# Variants of a minibinder against a nuclear transport factor 2 family protein

The target is a nuclear transport factor 2 family protein from Phyllobacteriaceae.

Target sequence: MAIANMIGATVQNTSPSAVLQAYVDGSRDLDCTKLVKCFHPKAIMTGILVDKPIAGTPELYLADIDRMASQGVSNEGYEARIESLIVKGSVASATVIMSGLAGLNFNDFMHLVEEDGHWSIISKLFTTV

Starting binder sequence: SPPTPEDEEAFRERFLELARENPGLTFEEVMRATLRELREEGGSPIAQPSANPELTPEQFGRLFLFLSKMARLLLAEFERIRQ

Co-folded model of the target and the binder:
Amino acid sequence: MAIANMIGATVQNTSPSAVLQAYVDGSRDLDCTKLVKCFHPKAIMTGILVDKPIAGTPELYLADIDRMASQGVSNEGYEARIESLIVKGSVASATVIMSGLAGLNFNDFMHLVEEDGHWSIISKLFTTV
Amino acid sequence: SPPTPEDEEAFRERFLELARENPGLTFEEVMRATLRELREEGGSPIAQPSANPELTPEQFGRLFLFLSKMARLLLAEFERIRQ
């Protein structure tokens, strides 16, 4: 437990790819604790949910993930990949492609920032596909 | 107010109808078309102003969970139609 917590916190935020992998793993496992650590405290989340424009924060996503986890929702068939990671000093961009996230498919366009060796997602622009 | 079993069945019926009538549409496109038609006054994402609307956390949660449930229930049926 202490070792797992230390490993998770240290490794998860040490690079943009580590953050994005934690985002994918947390989404697959419906693990809000892992997911909340992926996001900058001031992060925004915008996008299109089927036919609805969304403007808010990652807390909307985290709340629904937590709700689905407590209901025992299964992500059987979940697949994800990280594409187009570009790192420029203390910022990065990437695309996360997910299929079968609670039955929905997403393209997530991510911007990340680094602060004192700690990477986090500061903007998520998503669409269902 | 929360979606009812009647809302779910109406969505399912219209979804399957649209899927059969439109063999060139993807699962997502049929989902979008179904949602648009059942809302009559709400319009589509294309028709709505980009600066509006912000959903409350409760509205977002209800919409997300409804769409997730319908997608999970309808994917296998959609794939059978597309065979």
């Amino acid at each position: 437990m202490a070792i797992a917590n230390m490993i998770g916190a240290t490794v998860q935020n040490t690079s943009p790819s580590a953050v994005l992998q934690a985002y994918v793993d947390g989404s697959r496992d419906l693990d809000c604790t892992k997911l909340v650590k992926c996001f900058h405290p001031k992060a925004i989340m915008t996008g299109i949910l089927v036919d609805k424009p969304i403007a808010g924060t990652p807390e909307l996503y985290l709340a629904d993930i937590d709700r689905m986890a407590s209901q025992g929702v299964s992500n059987e068939g979940y697949e994800a990949r990280i594409e187009s990671l570009i790192v420029k000093g203390s910022v990065a961009s990437a695309t996360v492609i997910m299929s079968g996230l609670a039955g929905l498919n997403f393209n997530d366009f991510m911007h990340l920032v680094e602060e004192d060796g700690h990477w986090s997602i500061i903007s998520k622009l998503f669409t269902t596909v | 107010s929360p979606p009812t079993p009647e809302d779910e069945e109406a969505f399912r019926e219209r979804f399957l109808e649209l899927a059969r009538e439109n063999p060139g549409l993807t699962f997502e496109e049929v989902m979008r078309a179904t949602l648009r038609e059942l809302r009559e006054e709400g319009g589509s994402p294309i028709a709505q102003p980009s600066a509006n609307p912000e959903l409350t956390p409760e509205q977002f949660g209800r919409l997300f969970l409804f769409l997730s449930k319908m997608a999970r229930l309808l994917l296998a049926e959609f794939e059978r139609i597309r065979q």

All structures and outcomes here come from computational prediction, and none is measured.

## 1. Leu75Lys

Leu75Lys is predicted to stabilize the complex greatly relative to the starting design. Neither side chain at this helix 4 position makes a lasting target contact. Elsewhere, the backbone of binder Asn52 gains a hydrogen bond to target Lys52, and binder Pro53 settles against target Pro53 and Ile54. Lysine may suit an exposed site better, but the contacts do not show how it would affect that loop. This variant becomes the baseline.

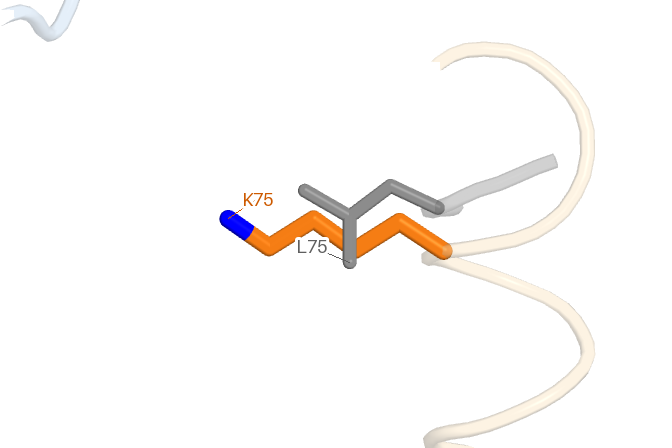
Leu75Lys, with the old side chain gray and the new one orange; target residues, blue in close-ups, are too distant to appear here. These views use one predicted model apiece and draw its polar contacts as dashes; the text goes by what most predictions agree on, which may be fewer bonds.

## 2. Pro53Tyr, Leu67Val

Pro53Tyr with Leu67Val gives a poorer predicted binder. In the binder's loop, tyrosine reproduces proline's contacts, including a backbone hydrogen bond with target Ala55. On helix 4, Leu67 spans target Leu49 and Val50, while the shorter valine reaches only Val50. Reduced hydrophobic contact is a plausible cause, though neither mutation is tested alone. The baseline stands.

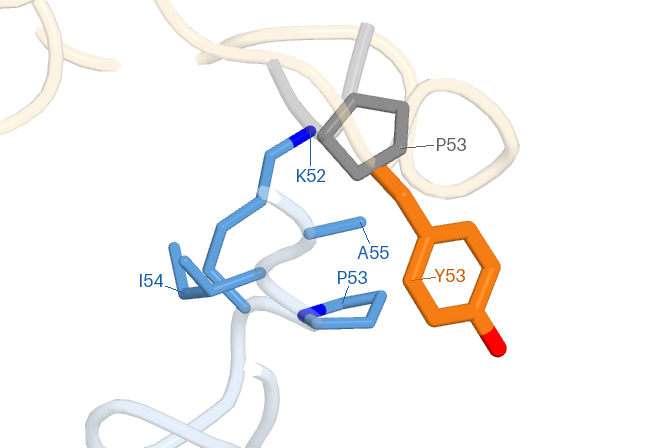
Pro53Tyr beside target Lys52, Pro53, Ile54 and Ala55.

## 3. Arg39Lys, Ser50Glu

Together, Arg39Lys and Ser50Glu are predicted to be strongly deleterious. Arg39, on helix 2, forms a salt bridge with target Asp51 that lysine fails to maintain despite its equal charge. On helix 3, position 50 loses its backbone hydrogen bond to target Lys52, and nearby binder Pro53 loses its packing. Either mutation could be responsible, and both are dropped.

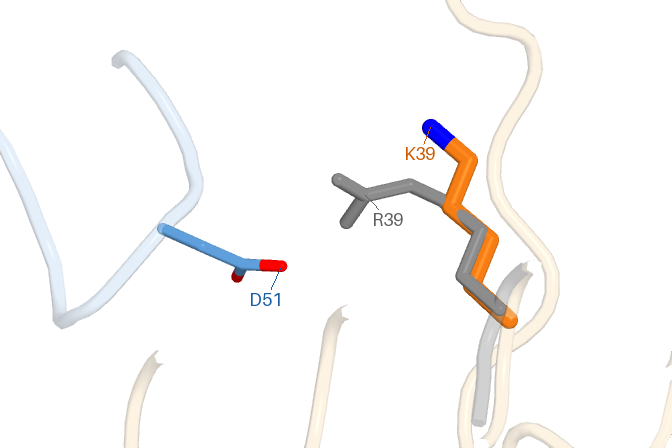
Arg39Lys with target Asp51.

## 4. Ala51Ile, Phe60Leu, Ala71Lys

The combination of Ala51Ile, Phe60Leu and Ala71Lys is predicted to destabilize the complex severely. In the baseline, both alanines only graze the target, whereas Phe60 on helix 4 lies against target Leu49, Ile54, Leu60 and Asp64. Removing that ring could be costly, as could enlarging the alanines. The variant cannot be placed reliably on the target, so its contacts are unknown. It is set aside.

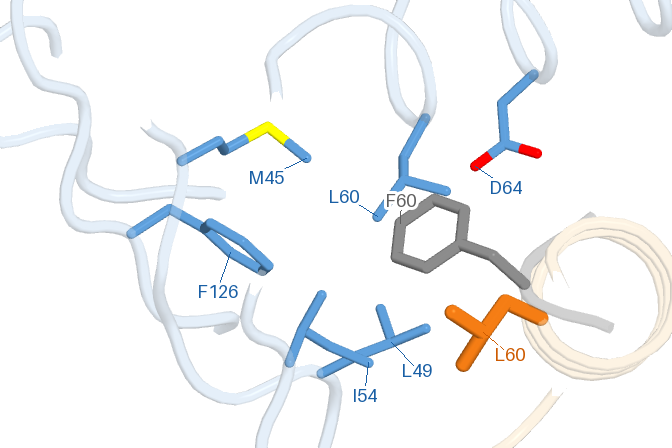
Phe60Leu with target Met45, Leu49, Ile54, Leu60, Asp64 and Phe126.

## 5. Arg32His, Leu35Tyr, Ser68Asn

With Arg32His, Leu35Tyr and Ser68Asn, the design is a much poorer predicted binder. Two hydrogen bonds to the target backbone disappear, from binder Arg32 to Val50 and from binder Ser68 to Ala102, and Tyr35 lacks leucine's contact with target Asp51. The binder shifts, with its His32 now bonding to target Thr128 in place of its Glu28. The cost cannot be assigned to one mutation, and none is kept.

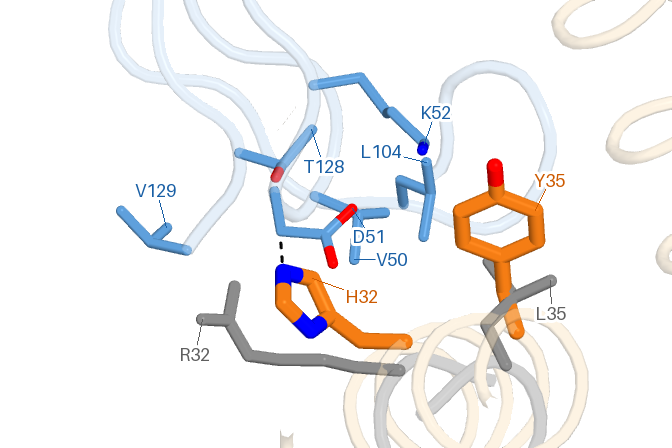
Arg32His and Leu35Tyr, with the old binder laid onto the new pose, near target Val50, Asp51, Leu104 and Thr128.

## 6. Leu35Ile, Glu58Tyr

A large destabilization is predicted for Leu35Ile plus Glu58Tyr. Isoleucine keeps target Val50 but lets go of Asp51, and tyrosine loses glutamate's faint contact with target Arg67. Binder Glu28 and Arg32 also lose their hydrogen bonds to target Thr128 and Val50. Branching close to the backbone at position 35 may unsettle helix 2, although Tyr58 could contribute. The baseline is unchanged.

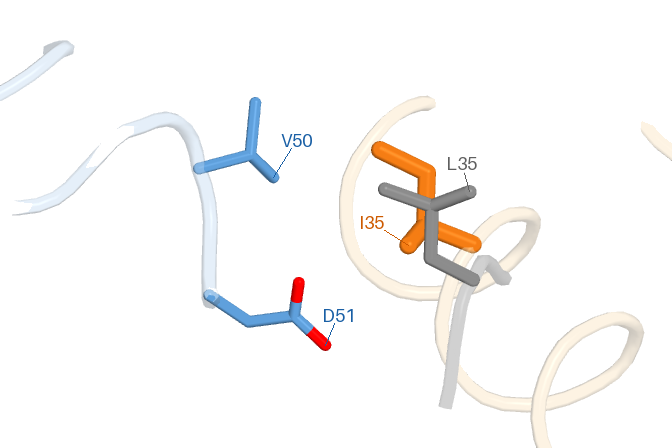
Leu35Ile next to target Val50 and Asp51.

## 7. Pro49Leu, Ser50Leu, Arg72Leu

Pro49Leu, Ser50Leu and Arg72Leu are jointly predicted to be beneficial. Binder Leu50 retains the backbone hydrogen bond to target Lys52 and adds packing, plausibly along the lysine's nonpolar stem, while position 49 draws back from it. Leu72 still rests on target Ala102 and Gly103, without arginine's hydrogen bond. Binder Pro53 loses several contacts. The new packing may outweigh these losses, but the gain belongs to the set, and all three enter the baseline.

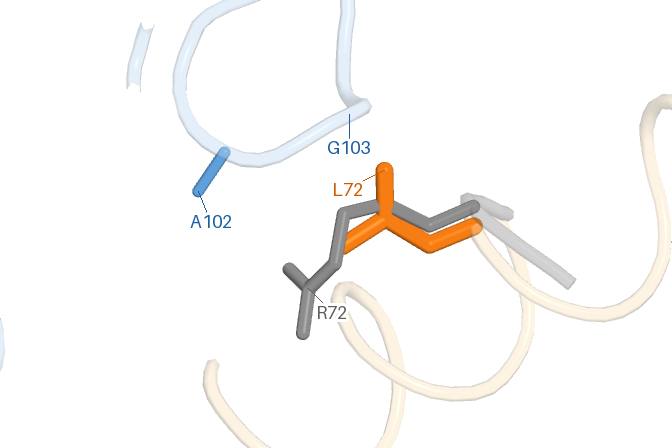
Arg72Leu beside target Ala102 and Gly103.

## 8. Ser68Ala

On its own, Ser68Ala is predicted to destabilize the complex. The serine on helix 4 hydrogen-bonds to the backbone of target Ala102. Alanine touches target Ala102 and Leu104 but has no hydroxyl, which suggests that the bond to this loop is worth more than a little nonpolar contact. Serine stays.

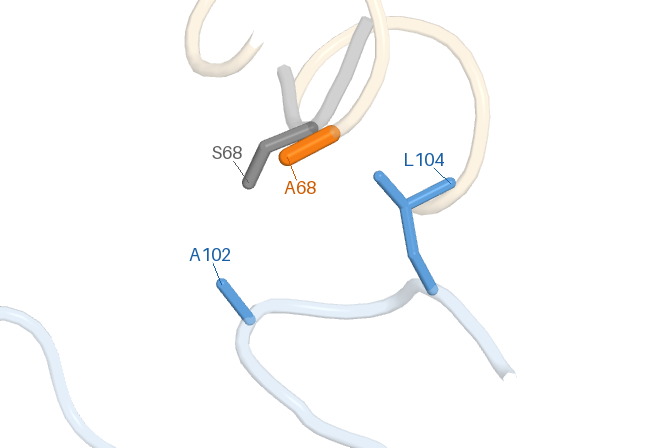
Ser68Ala with target Ala102 and Leu104.

## 9. Leu50Ala, Leu72Arg

Pairing Leu50Ala with the reversion Leu72Arg yields a poorer predicted binder. Arginine recovers its hydrogen bond to the backbone of target Ala102. Alanine keeps the backbone bond to target Lys52 but no longer packs against it. This fits a useful role for binder Leu50 without isolating it. Both leucines remain.

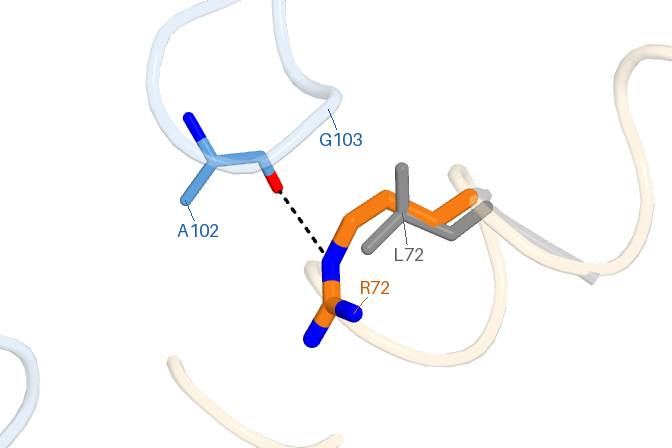
Leu72Arg near target Ala102 and Gly103.

## 10. Leu50Trp

Leu50Trp is predicted to be highly deleterious. Tryptophan preserves the contacts with target Lys52, reaches target Leu49 and Val50, and hydrogen-bonds to Asp51. Meanwhile, binder Leu35 loses target Asp51 and binder Leu63 loses target Leu49. The large ring appears to gain its contacts by crowding out useful neighbours, and the baseline keeps leucine.

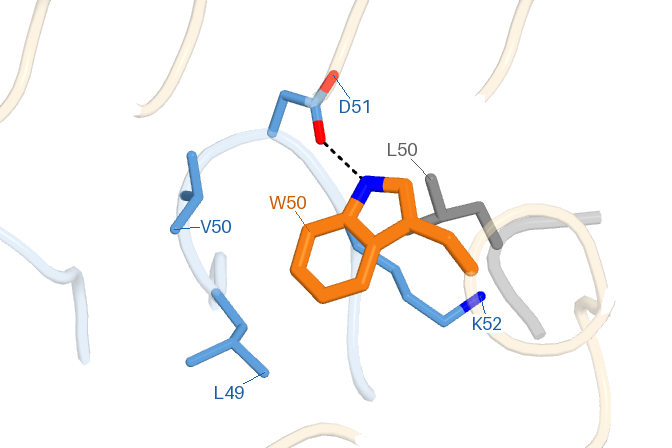
Leu50Trp among target Leu49, Val50, Asp51 and Lys52.

## 11. Asn52Tyr, Arg62Ala

Asn52Tyr and Arg62Ala make a better predicted binder. Loop position 52 bonds to target Lys52 through its backbone with either side chain. On helix 4, alanine removes a marginal contact with target Arg67. Separating two positive charges might help, as might alanine's preference for helices, but the contacts offer no clear explanation. Both mutations are carried forward.

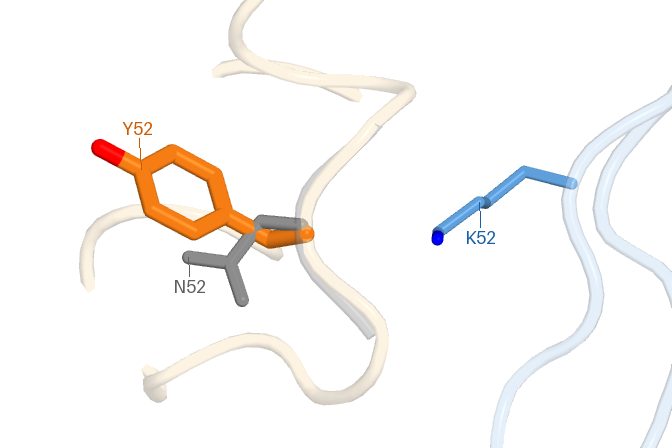
Asn52Tyr with target Lys52.

## 12. Leu63Lys, Phe64Ile

Leu63Lys combined with Phe64Ile is predicted to destabilize the complex sharply. Phe64 on helix 4 contacts target Leu49, Asp64, Met68, Ala102, Leu104 and Phe106, of which isoleucine retains only Leu49 and Asp64. Lys63 gains a salt bridge to target Asp51, but binder positions 50, 52 and 63 all lose interactions with target Lys52. The new ion pair probably cannot repay these losses and an underfilled hydrophobic pocket. Neither mutation is retained.

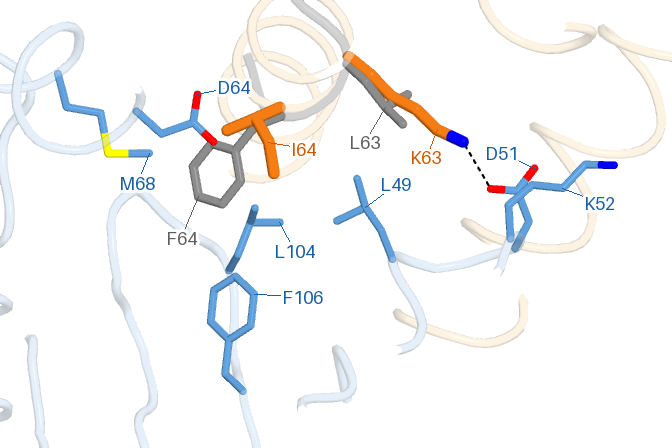
Phe64Ile and Leu63Lys with target Leu49, Asp51, Lys52, Asp64, Met68, Leu104 and Phe106.

## 13. Leu65Gln

The predicted effect of Leu65Gln is neutral. Leucine on helix 4 only brushes target Arg67, whereas glutamine lies against it and forms a hydrogen bond. A bond at the interface rim may add little because water can satisfy the same groups. The baseline keeps Leu65.

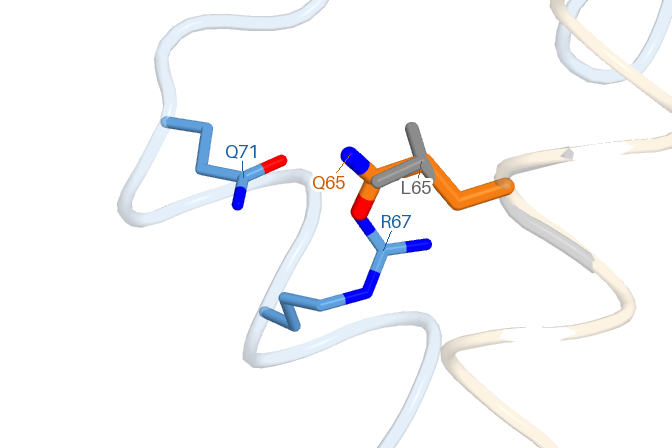
Leu65Gln near target Arg67 and Gln71.

## 14. Glu28Arg, Leu55Ile

The variant carrying Glu28Arg and Leu55Ile is a far poorer predicted binder. Arginine on helix 2 still touches target Val129 but loses glutamate's hydrogen bond to Thr128, and binder Arg32 loses its bond to target Val50. Loop residue 55 trades target Lys52 for Ile54. Weaker anchoring of helix 2 is a likely contributor, as in variant 6. Both mutations are discarded.

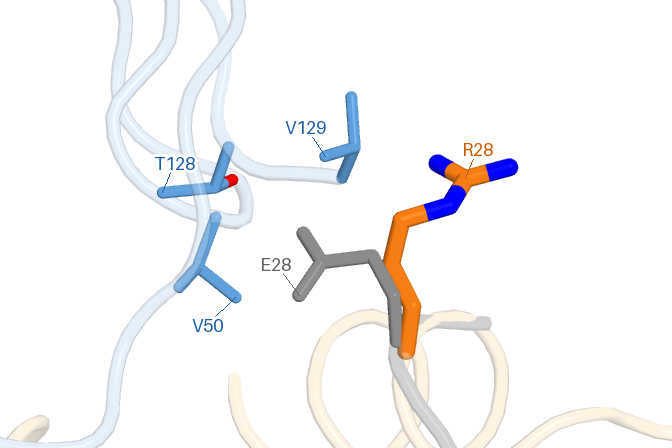
Glu28Arg with target Val50, Thr128 and Val129.

## 15. Gly61Trp

Gly61Trp is predicted to leave stability about the same. Glycine on helix 4 scarcely reaches target Asp64 and Arg67, while tryptophan rests on both and on Met68. There seems to be room for bulk beside this target helix, but little reward for filling it. The mutation is not adopted.

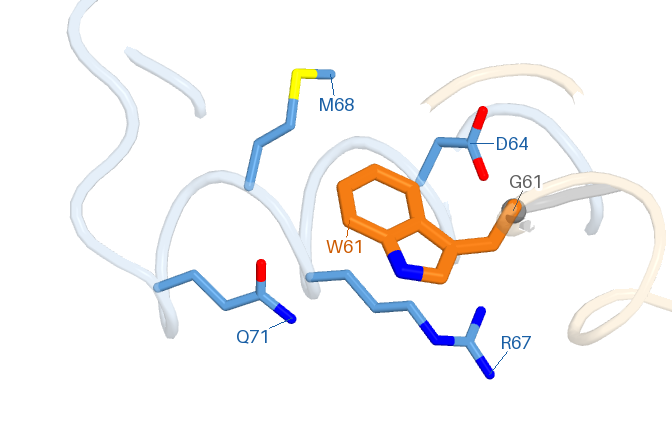
Gly61Trp beside target Asp64, Arg67, Met68 and Gln71.

## 16. Gly61Ser

At the same site, Gly61Ser is predicted to be strongly deleterious. Serine adds a hydrogen bond to target Asp64, but binder Glu28 leaves target Thr128 and Val129 for Asn105, and binder Arg39 approaches the like-charged target Lys52. Size is an unlikely cause, since tryptophan is tolerated. The remote changes may matter, though the local contacts do not explain them. Glycine stays.

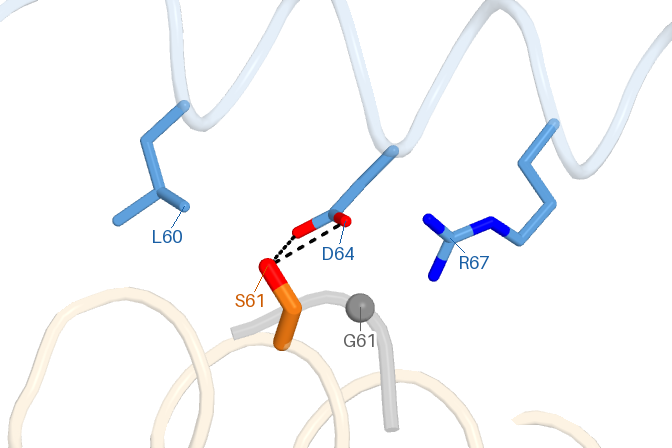
Gly61Ser with target Leu60, Asp64 and Arg67.

## 17. Pro53Glu

Pro53Glu is predicted to be neutral. In this baseline, either residue at the loop position only skims target Lys52, so there is apparently little to lose. A new hydrogen bond from the backbone of binder Gly61 to target Arg67 brings no evident benefit. Proline is retained.

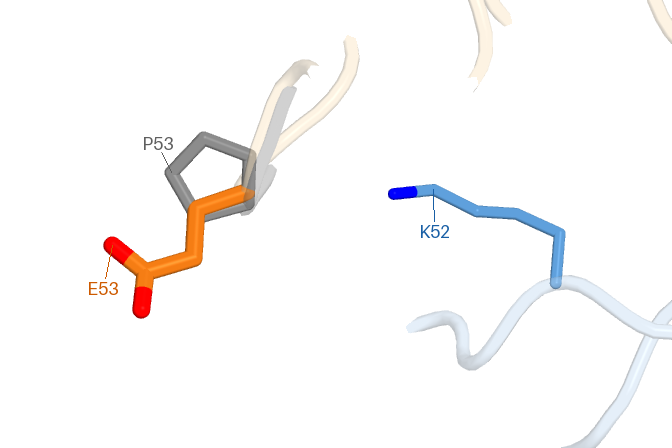
Pro53Glu near target Lys52.

## 18. Arg36Lys, Pro57Trp, Ser68Trp

Arg36Lys, Pro57Trp and Ser68Trp together are predicted to destabilize the complex greatly. Residue 36 moves from target Asp51 to Val50, and Trp57 extends beyond target Leu60 to Ile54 and Gly56. Trp68 reaches target Leu30, Ile65, Met68 and Leu101 but forfeits the hydrogen bond to Ala102. The binder shifts, perhaps to accommodate the rings, and its Glu28 leaves target Thr128 and Val129. None of the three is kept.

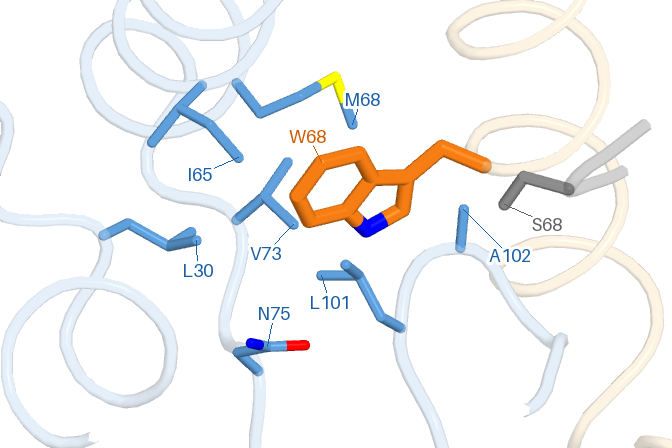
Ser68Trp amid target residues including Leu30, Ile65, Met68, Leu101 and Ala102.

## The resulting design

Variant 11 is the best overall and a far better predicted binder than the start. It carries Pro49Leu, Ser50Leu, Asn52Tyr, Arg62Ala, Arg72Leu and Leu75Lys.

Final binder sequence: SPPTPEDEEAFRERFLELARENPGLTFEEVMRATLRELREEGGSPIAQLLAYPELTPEQFGALFLFLSKMALLLKAEFERIRQ

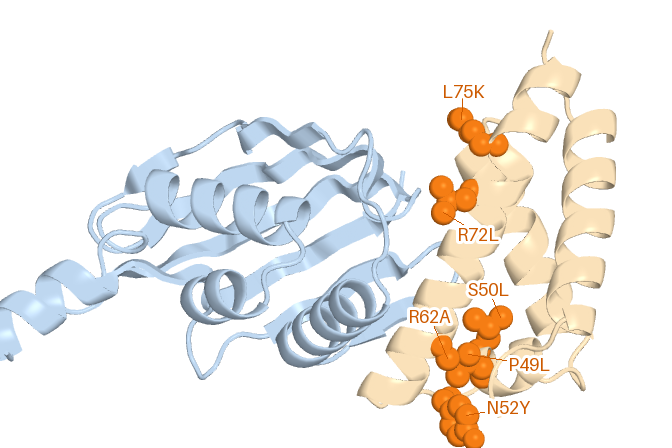
The whole final complex, with the target pale blue, the binder pale orange and side chains that differ from the start as orange spheres.

## What this target wants from a binder

The predictions favor a hydrophobic face on helix 4, where binder Phe60, Leu63, Phe64 and Leu67 gather around target Leu49. Variants that shrink these side chains fare worse, although each carries other mutations too. Beside this face, position 68 favors a small hydrogen-bond donor, serine, for the backbone of target Ala102.

On helix 2, they favor Glu28 bonded to target Thr128, Arg32 bonded to the backbone of target Val50, Leu35 against target Val50 and Asp51, and Arg39 paired with that aspartate. Every variant that loses the bond between binder Glu28 and target Thr128 is a much poorer predicted binder.

Around target Lys52, the favored arrangement is backbone hydrogen bonds from binder positions 50 and 52, with a medium-sized nonpolar side chain such as leucine at 50. Away from direct contact, lysine is strongly preferred to leucine at binder position 75.

The predictions argue against tryptophan at binder position 50, serine at 61 and replacement of Ser68. Extra contacts from Gln65 or Trp61 bring no predicted gain, and new contacts that displace the anchors on helices 2 and 4 are best avoided.